The starting design was a nanobody set against a putative RNase H-like HicB family nuclease from Pseudomonadota, with its three CDR loops and part of its framework touching the target.

Target sequence: MRYPIAIELGDEEHCYGVVVPDLPGCFSSGDSIDDAITNAHEAVMLHLESYLDQGLAFPKPLPIDEHRKNPEFDGWVWAMVSVDLSQLDDNVERVNITVPKRVLRVIDEGAKRAGENRSSFLAKAGLDAARVALEAAIK

Starting nanobody: EVQLVESGGGLVQTGDSLRLSCAASGSIFSKAMAAWFRQAPGKQRELVARVSSRGRAYYADFAKVRFTISRDTAKQTVYLQMSSLRPEDTAVYYCAVYYKKNSYWGQGTQVTVSS

This is the structural model for those sequences.
């Protein structure tokens, strides 16, 4: 799936601003056209992940020729950002685990004090423990 | 690190004008796109207007006639001039700045328009 992006050319004093016409509120910028395209790809991926988290369908992209009719983009440069849907599926995986109630209560209290939700707290803690274990095995 | 502080909100009557300000800290402001969003109770946050680093503005349909976005790079400030305010404009207004892949947000300023 591909989304058109519009790039306002920058210079020494101005950034290369990016608008994604089919994704309301999806913006980015860069220090060059290439930088702007790279940053826009990540901004689009993060924006679409938000749609997945909310259970929303992805907005259908319109052709560049339709967006070019908007005079706002006069003098802007157009590019395409390709979205690999398999990468979006790989960003978050749902898992079922069994955790003793007393342990889960402590985990939830710890997550709350850290300003995190349960899933974020567990993922961070698990990654940290895994890194330690992997380093010890190498040594 | 960019910090944004909105100001200028308050309680006004239908037909009044308000000017919202968003003061930015940090060195990236002159190279960033800036925007104003609003969120009414029970509704999703919506774009009001955006302004490029060159000062080129875009407005949502409801804002095109009544609102003006501008920026002052020297003061590192983004403005939203709101005219002919209506009760449906009641919301928390948020300033945002976009630099590369990152977005930075202010805390919001309440605008309440009474009939």

Residues are numbered sequentially along each chain, not by an antibody scheme. The binder's M33, L47, R50 and Y98 gathered around F27 on a target strand, and its F37 lay against target G25. In CDR2, R50 formed a salt bridge with target E72, S52 hydrogen-bonded to E8, and S53 and R54 leaned on H14. In CDR3, K100 paired its backbone with that of target S29 and formed salt bridges with D31 and D35, while K101 did so with E42.

All structures and effects described here were computed, not measured, with each effect judged by comparing predicted interfaces. Each mutant was built on the best design so far, called the parent, and replaced it only if it did better.

R56->A left computed binding about where it was. This CDR2 arginine had hydrogen-bonded to the backbone of target D74, whereas alanine only grazed E8 and W76. Contacts also shifted elsewhere: binder Q44 met target Q54, for example, and K100 lost its salt bridge to D35. The arginine appeared dispensable, but the change was not kept.

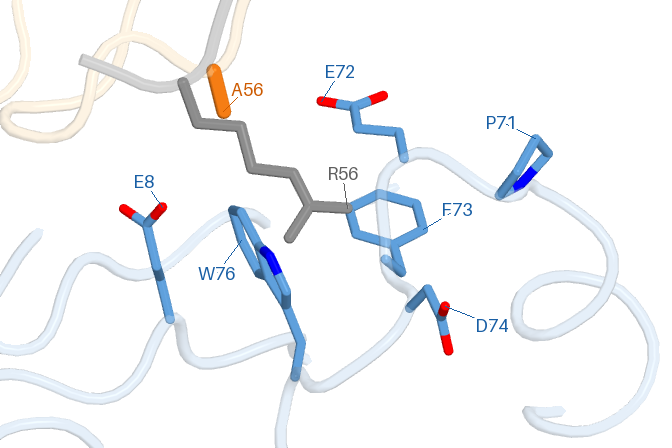
R56->A near target E8, D74 and W76, with the old side chain in gray, the new one in orange and target residues in blue. Only one of the repeated predictions is pictured each time, with dashes for its possible hydrogen bonds; the discussion ignores those that don't recur across predictions.

With R54->P + Y98->F, predicted affinity was higher, and this mutant became the parent. Proline stayed against target H14 but gave up the arginine's contacts with E8, L9 and D11. In CDR3, phenylalanine rested on target F27 as tyrosine had, and the K100 backbone gained a hydrogen bond to target S28. Proline may have steadied CDR2, or dropping a hydroxyl may have suited the nonpolar surroundings of F27, but neither change was tested alone.

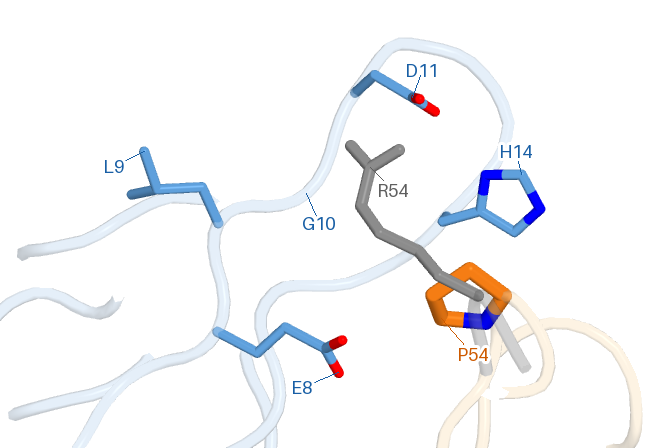
R54->P beside target E8, L9, D11 and H14.

The modelled interface deteriorated with S52->L + R56->H. Leucine replaced the serine's hydrogen bond to target E8 with packing against E8 and G17. Histidine made its own hydrogen bond to E8, where the parent's arginine had made only light contact. A greasy side chain beside a carboxylate was a plausible cost, though either change could have been responsible.

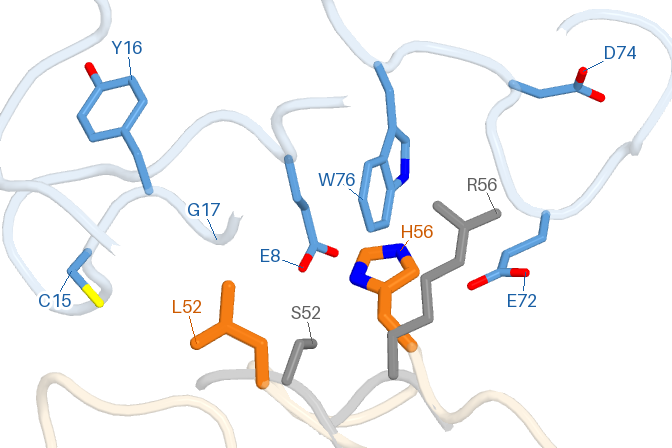
S52->L + R56->H with target E8, G17, E72 and W76.

K101->H made no real difference to predicted affinity. The CDR3 lysine's salt bridge with target E42 disappeared, and histidine lay along the target helix at N39, E42 and A43. Broader packing may have offset the lost charge pair, or that pair may have been worth little, as is common near solvent.

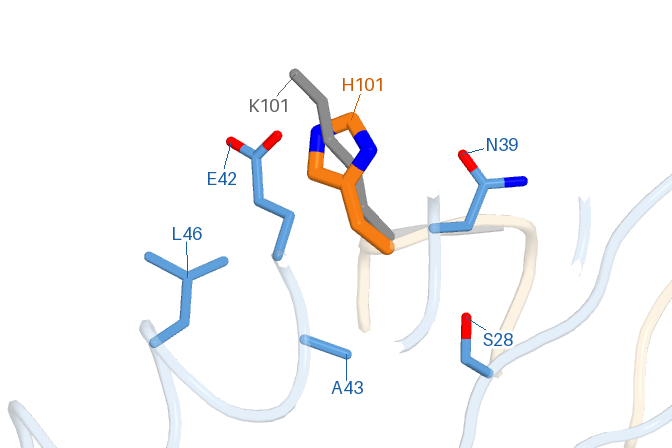
K101->H beside target N39, E42 and A43.

Computed binding held steady after P54->G. Glycine only brushed target H14, binder S53 lost its packing on the same residue, and S52 lost its hydrogen bond to target E8. Because the most flexible residue did about as well as the most constrained, proline's rigidity seemed not to be essential. The parent kept P54.

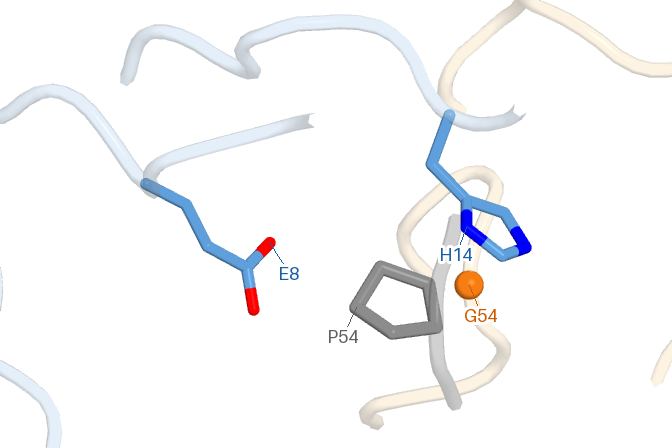
P54->G near target E8 and H14.

R50->I + Y99->T was expected to hurt badly. The mutant could not be placed on the target with confidence, so its contacts were unknown. In the parent, R50 had lain across target V19 and F27 and paired with E72, while Y99 had merely skimmed S29 and D31. That made the loss of arginine the likelier cause, without isolating it.

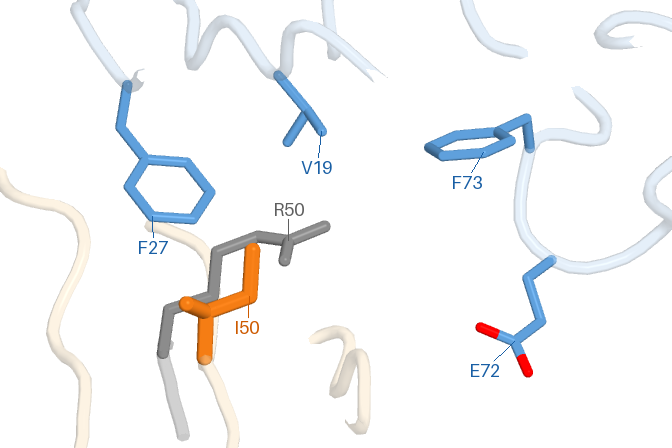
R50->I with target V19, F27, E72 and F73.

For R50->N + Y99->W, predicted affinity was lower. Asparagine still touched target F27 but, being short and neutral, lost both V19 and the salt bridge to E72. Tryptophan settled on target C15 and binder L47 picked up target P24 and G25, while K100 slipped off N39. The added packing apparently did not repay what was lost.

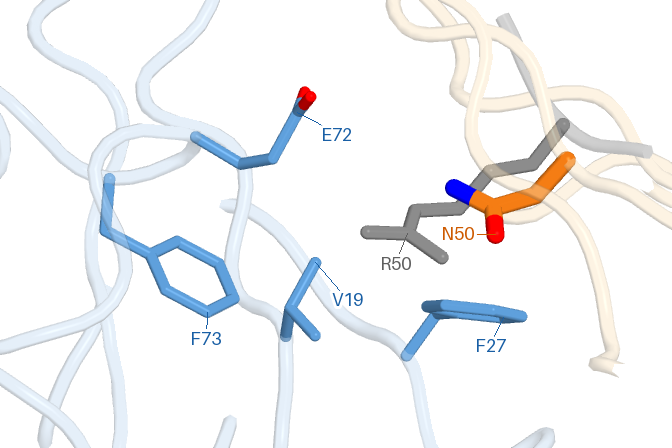
R50->N near target V19, F27 and E72.

Y58->H left the modelled interface about as good as before. Histidine preserved the CDR2 tyrosine's packing against target E72 and added a hydrogen bond to it. Such a bond can bring little, since both partners must give up water to form it. The change was not carried forward.

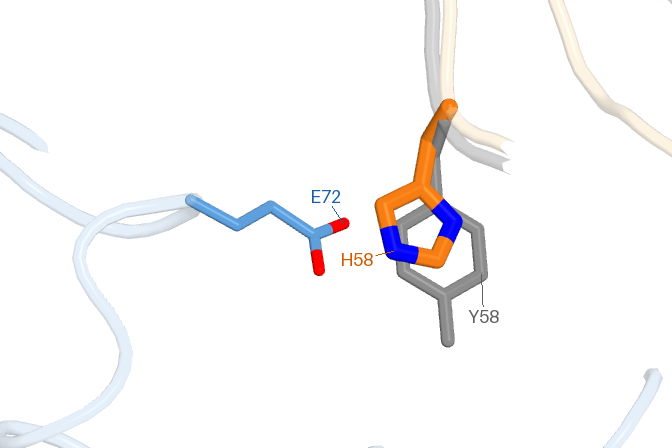
Y58->H next to target E72.

Y58->F was expected neither to help nor to hurt. Phenylalanine also rested against target E72, so the tyrosine hydroxyl seemed unnecessary. Every ring tried here served about equally, and tyrosine stayed.

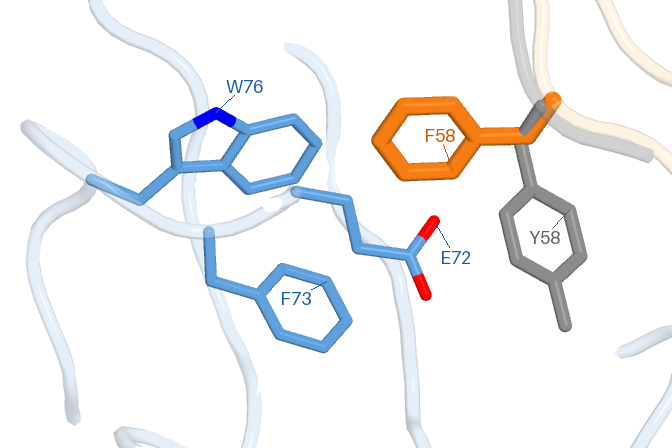
Y58->F with target E72, F73 and W76.

Computed binding went down with R50->K. Lysine retained the positive charge and the contact with target F27, yet lost the packing on V19 and the salt bridge to E72. A new contact between binder Y99 and target C15 did not compensate. This single change suggested that the site needed arginine's reach and flat guanidinium group as well as its charge.

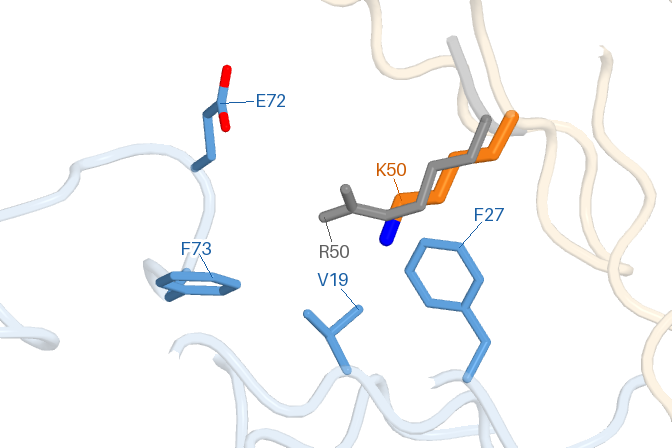
R50->K beside target V19, F27 and E72.

After F98->L, predicted affinity was much lower. Leucine still touched target F27, though the backbone of binder K100 lost its hydrogen bond to target S28. The contacts alone hardly explained so large a drop. Since tyrosine and phenylalanine had both been accommodated, a broad aromatic face probably fitted against F27 better than a branched aliphatic chain.

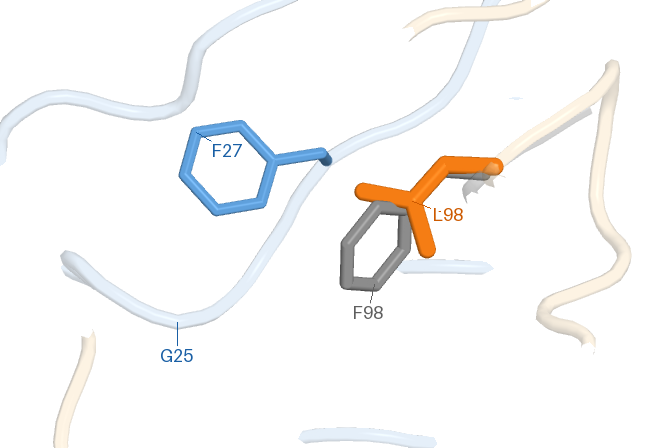
F98->L near target G25 and F27.

M33->I improved the modelled interface and was carried forward. The packing of this CDR1 residue moved from target F27 to G17, and binder S53 regained a hydrogen bond to the backbone of target C15, seen in the starting design. Glycine leaves a strand's backbone exposed, and the compact, less flexible isoleucine may have covered that spot more snugly.

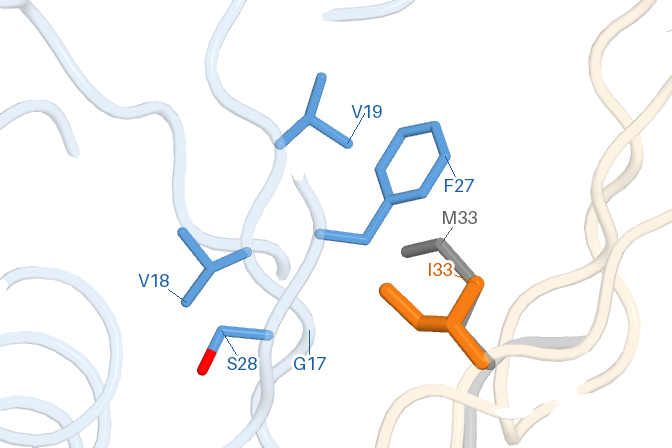
M33->I among target G17, V19 and F27.

S52->K + K101->N sent computed binding sharply down. The new lysine formed a salt bridge with target E8 and hydrogen bonds to the backbone of E8, L9 and C15. However, the binder shifted: its S53 and P54 came away from target H14, and S53 lost its bond to C15. Asparagine at 101 kept the parent's contacts with target N39 and E42, so crowding at position 52 was the more likely cause, however attractive the new bonds looked.

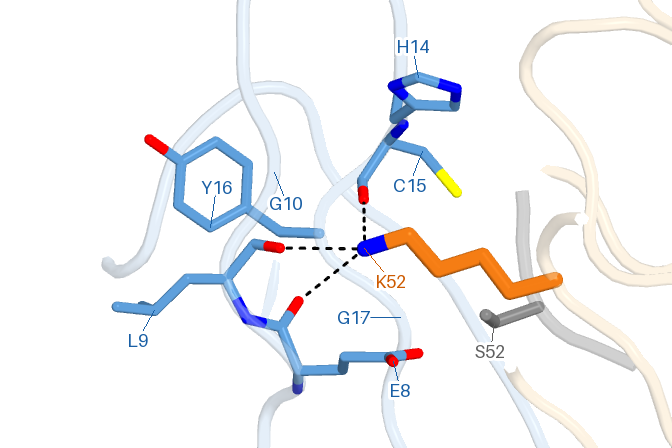
S52->K, with the old binder laid onto the new pose, near target E8, L9, H14 and C15.

A32->S raised predicted affinity, making this mutant the parent. Both alanine and serine made only glancing contact with target C15, and the contacts did not explain the gain. Binder K100 even lost its backbone hydrogen bond to target S28, which suggested that this bond was not essential.

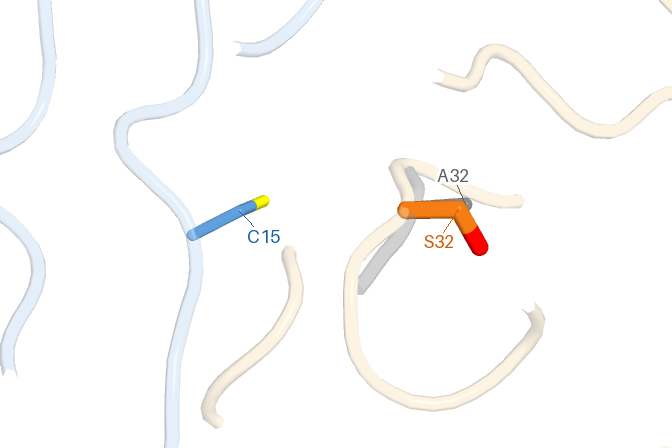
A32->S next to target C15.

Y99->W on its own was expected to hurt. Like tyrosine, tryptophan scarcely reached target S29, so no lost contact accounted for the result. The larger ring may have been awkward within CDR3, and it might also have contributed to the earlier decline of R50->N + Y99->W.

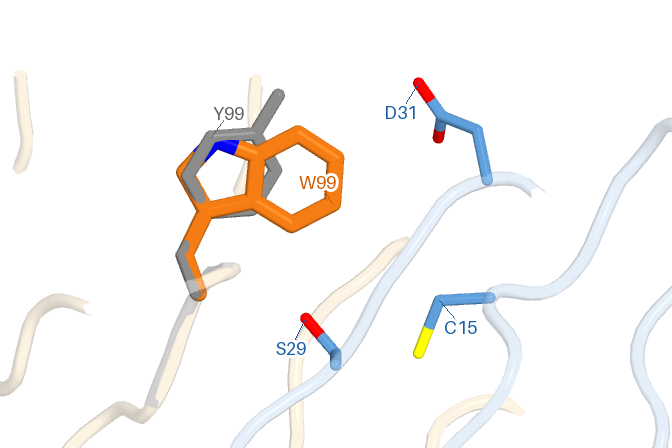
Y99->W near target C15, S29 and D31.

A34->L + K101->H left computed binding essentially unchanged. Binder position 34 had no consistent contact with the target as either residue. Histidine kept the packing on target N39 and E42 and extended it to A43. Neither change was adopted.

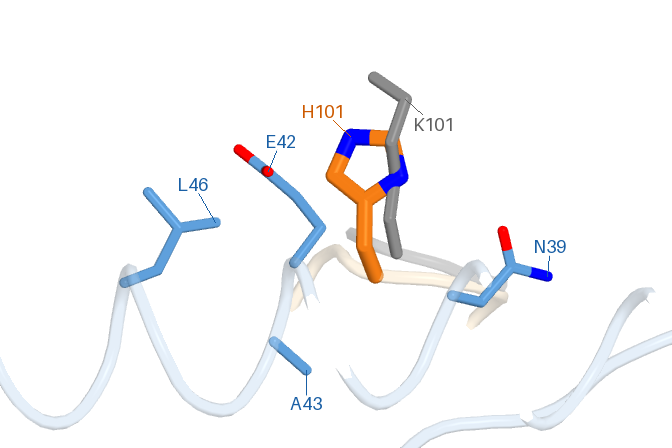
K101->H from the double mutant, with target N39, E42, A43 and L46.

With K101->H alone on this parent, predicted affinity was again level. Histidine touched target N39 and E42 just as lysine did, and the parent was retained. The result also implied that A34->L had been roughly neutral, with no opposing effects hidden in the pair.

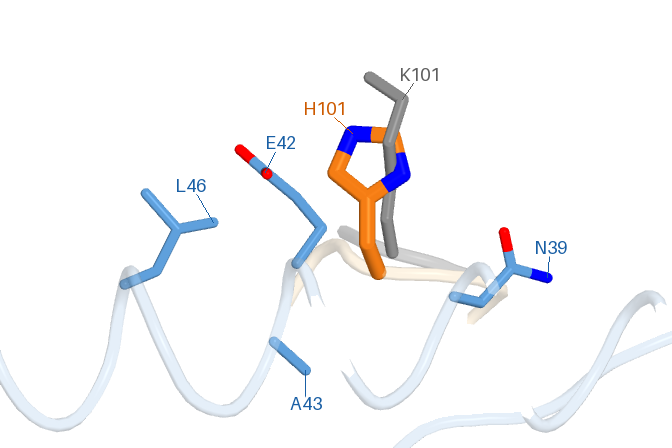
K101->H alone, with target N39, E42, A43 and L46.

The best design overall carried A32->S + M33->I + R54->P + Y98->F. Its interface was modelled with confidence, and its computed binding was far better than that of the starting design.

Final nanobody: EVQLVESGGGLVQTGDSLRLSCAASGSIFSKSIAAWFRQAPGKQRELVARVSSPGRAYYADFAKVRFTISRDTAKQTVYLQMSSLRPEDTAVYYCAVFYKKNSYWGQGTQVTVSS

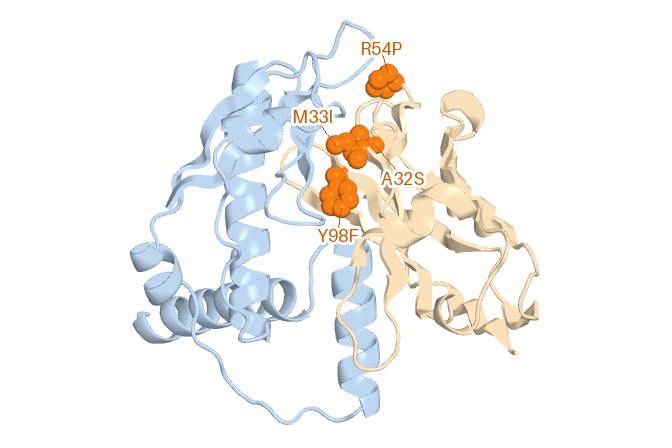
The whole final complex, with the target in pale blue, the binder in pale orange and the side chains that differ from the start as orange spheres.

Against this target, the predictions favored a binder that surrounded F27 with nonpolar surface and met the nearby acidic residues with polar or positive groups. The clearest preferences in the binder were arginine at 50, spanning target V19, F27 and E72, and an aromatic ring at 98 against F27. Isoleucine at 33 over target G17 was also favored, as was serine at 32 for reasons that remained unclear. A small polar residue at 52 appeared to suit target E8 while letting CDR2 rest on H14 and C15.

Other binder residues contributed contacts in the final model but were never varied: K31 along target E12 to C15, F37 on G25, L47 on F27, S53 on H14 and C15, and K100 on S29, D31, D35 and N39. Binder positions 34, 54, 56, 58 and 101 each tolerated at least one alternative. The predictions argued against replacing R50, even with lysine, against leucine at 98 or tryptophan at 99, and probably against bulk at 52, even when it brought new hydrogen bonds.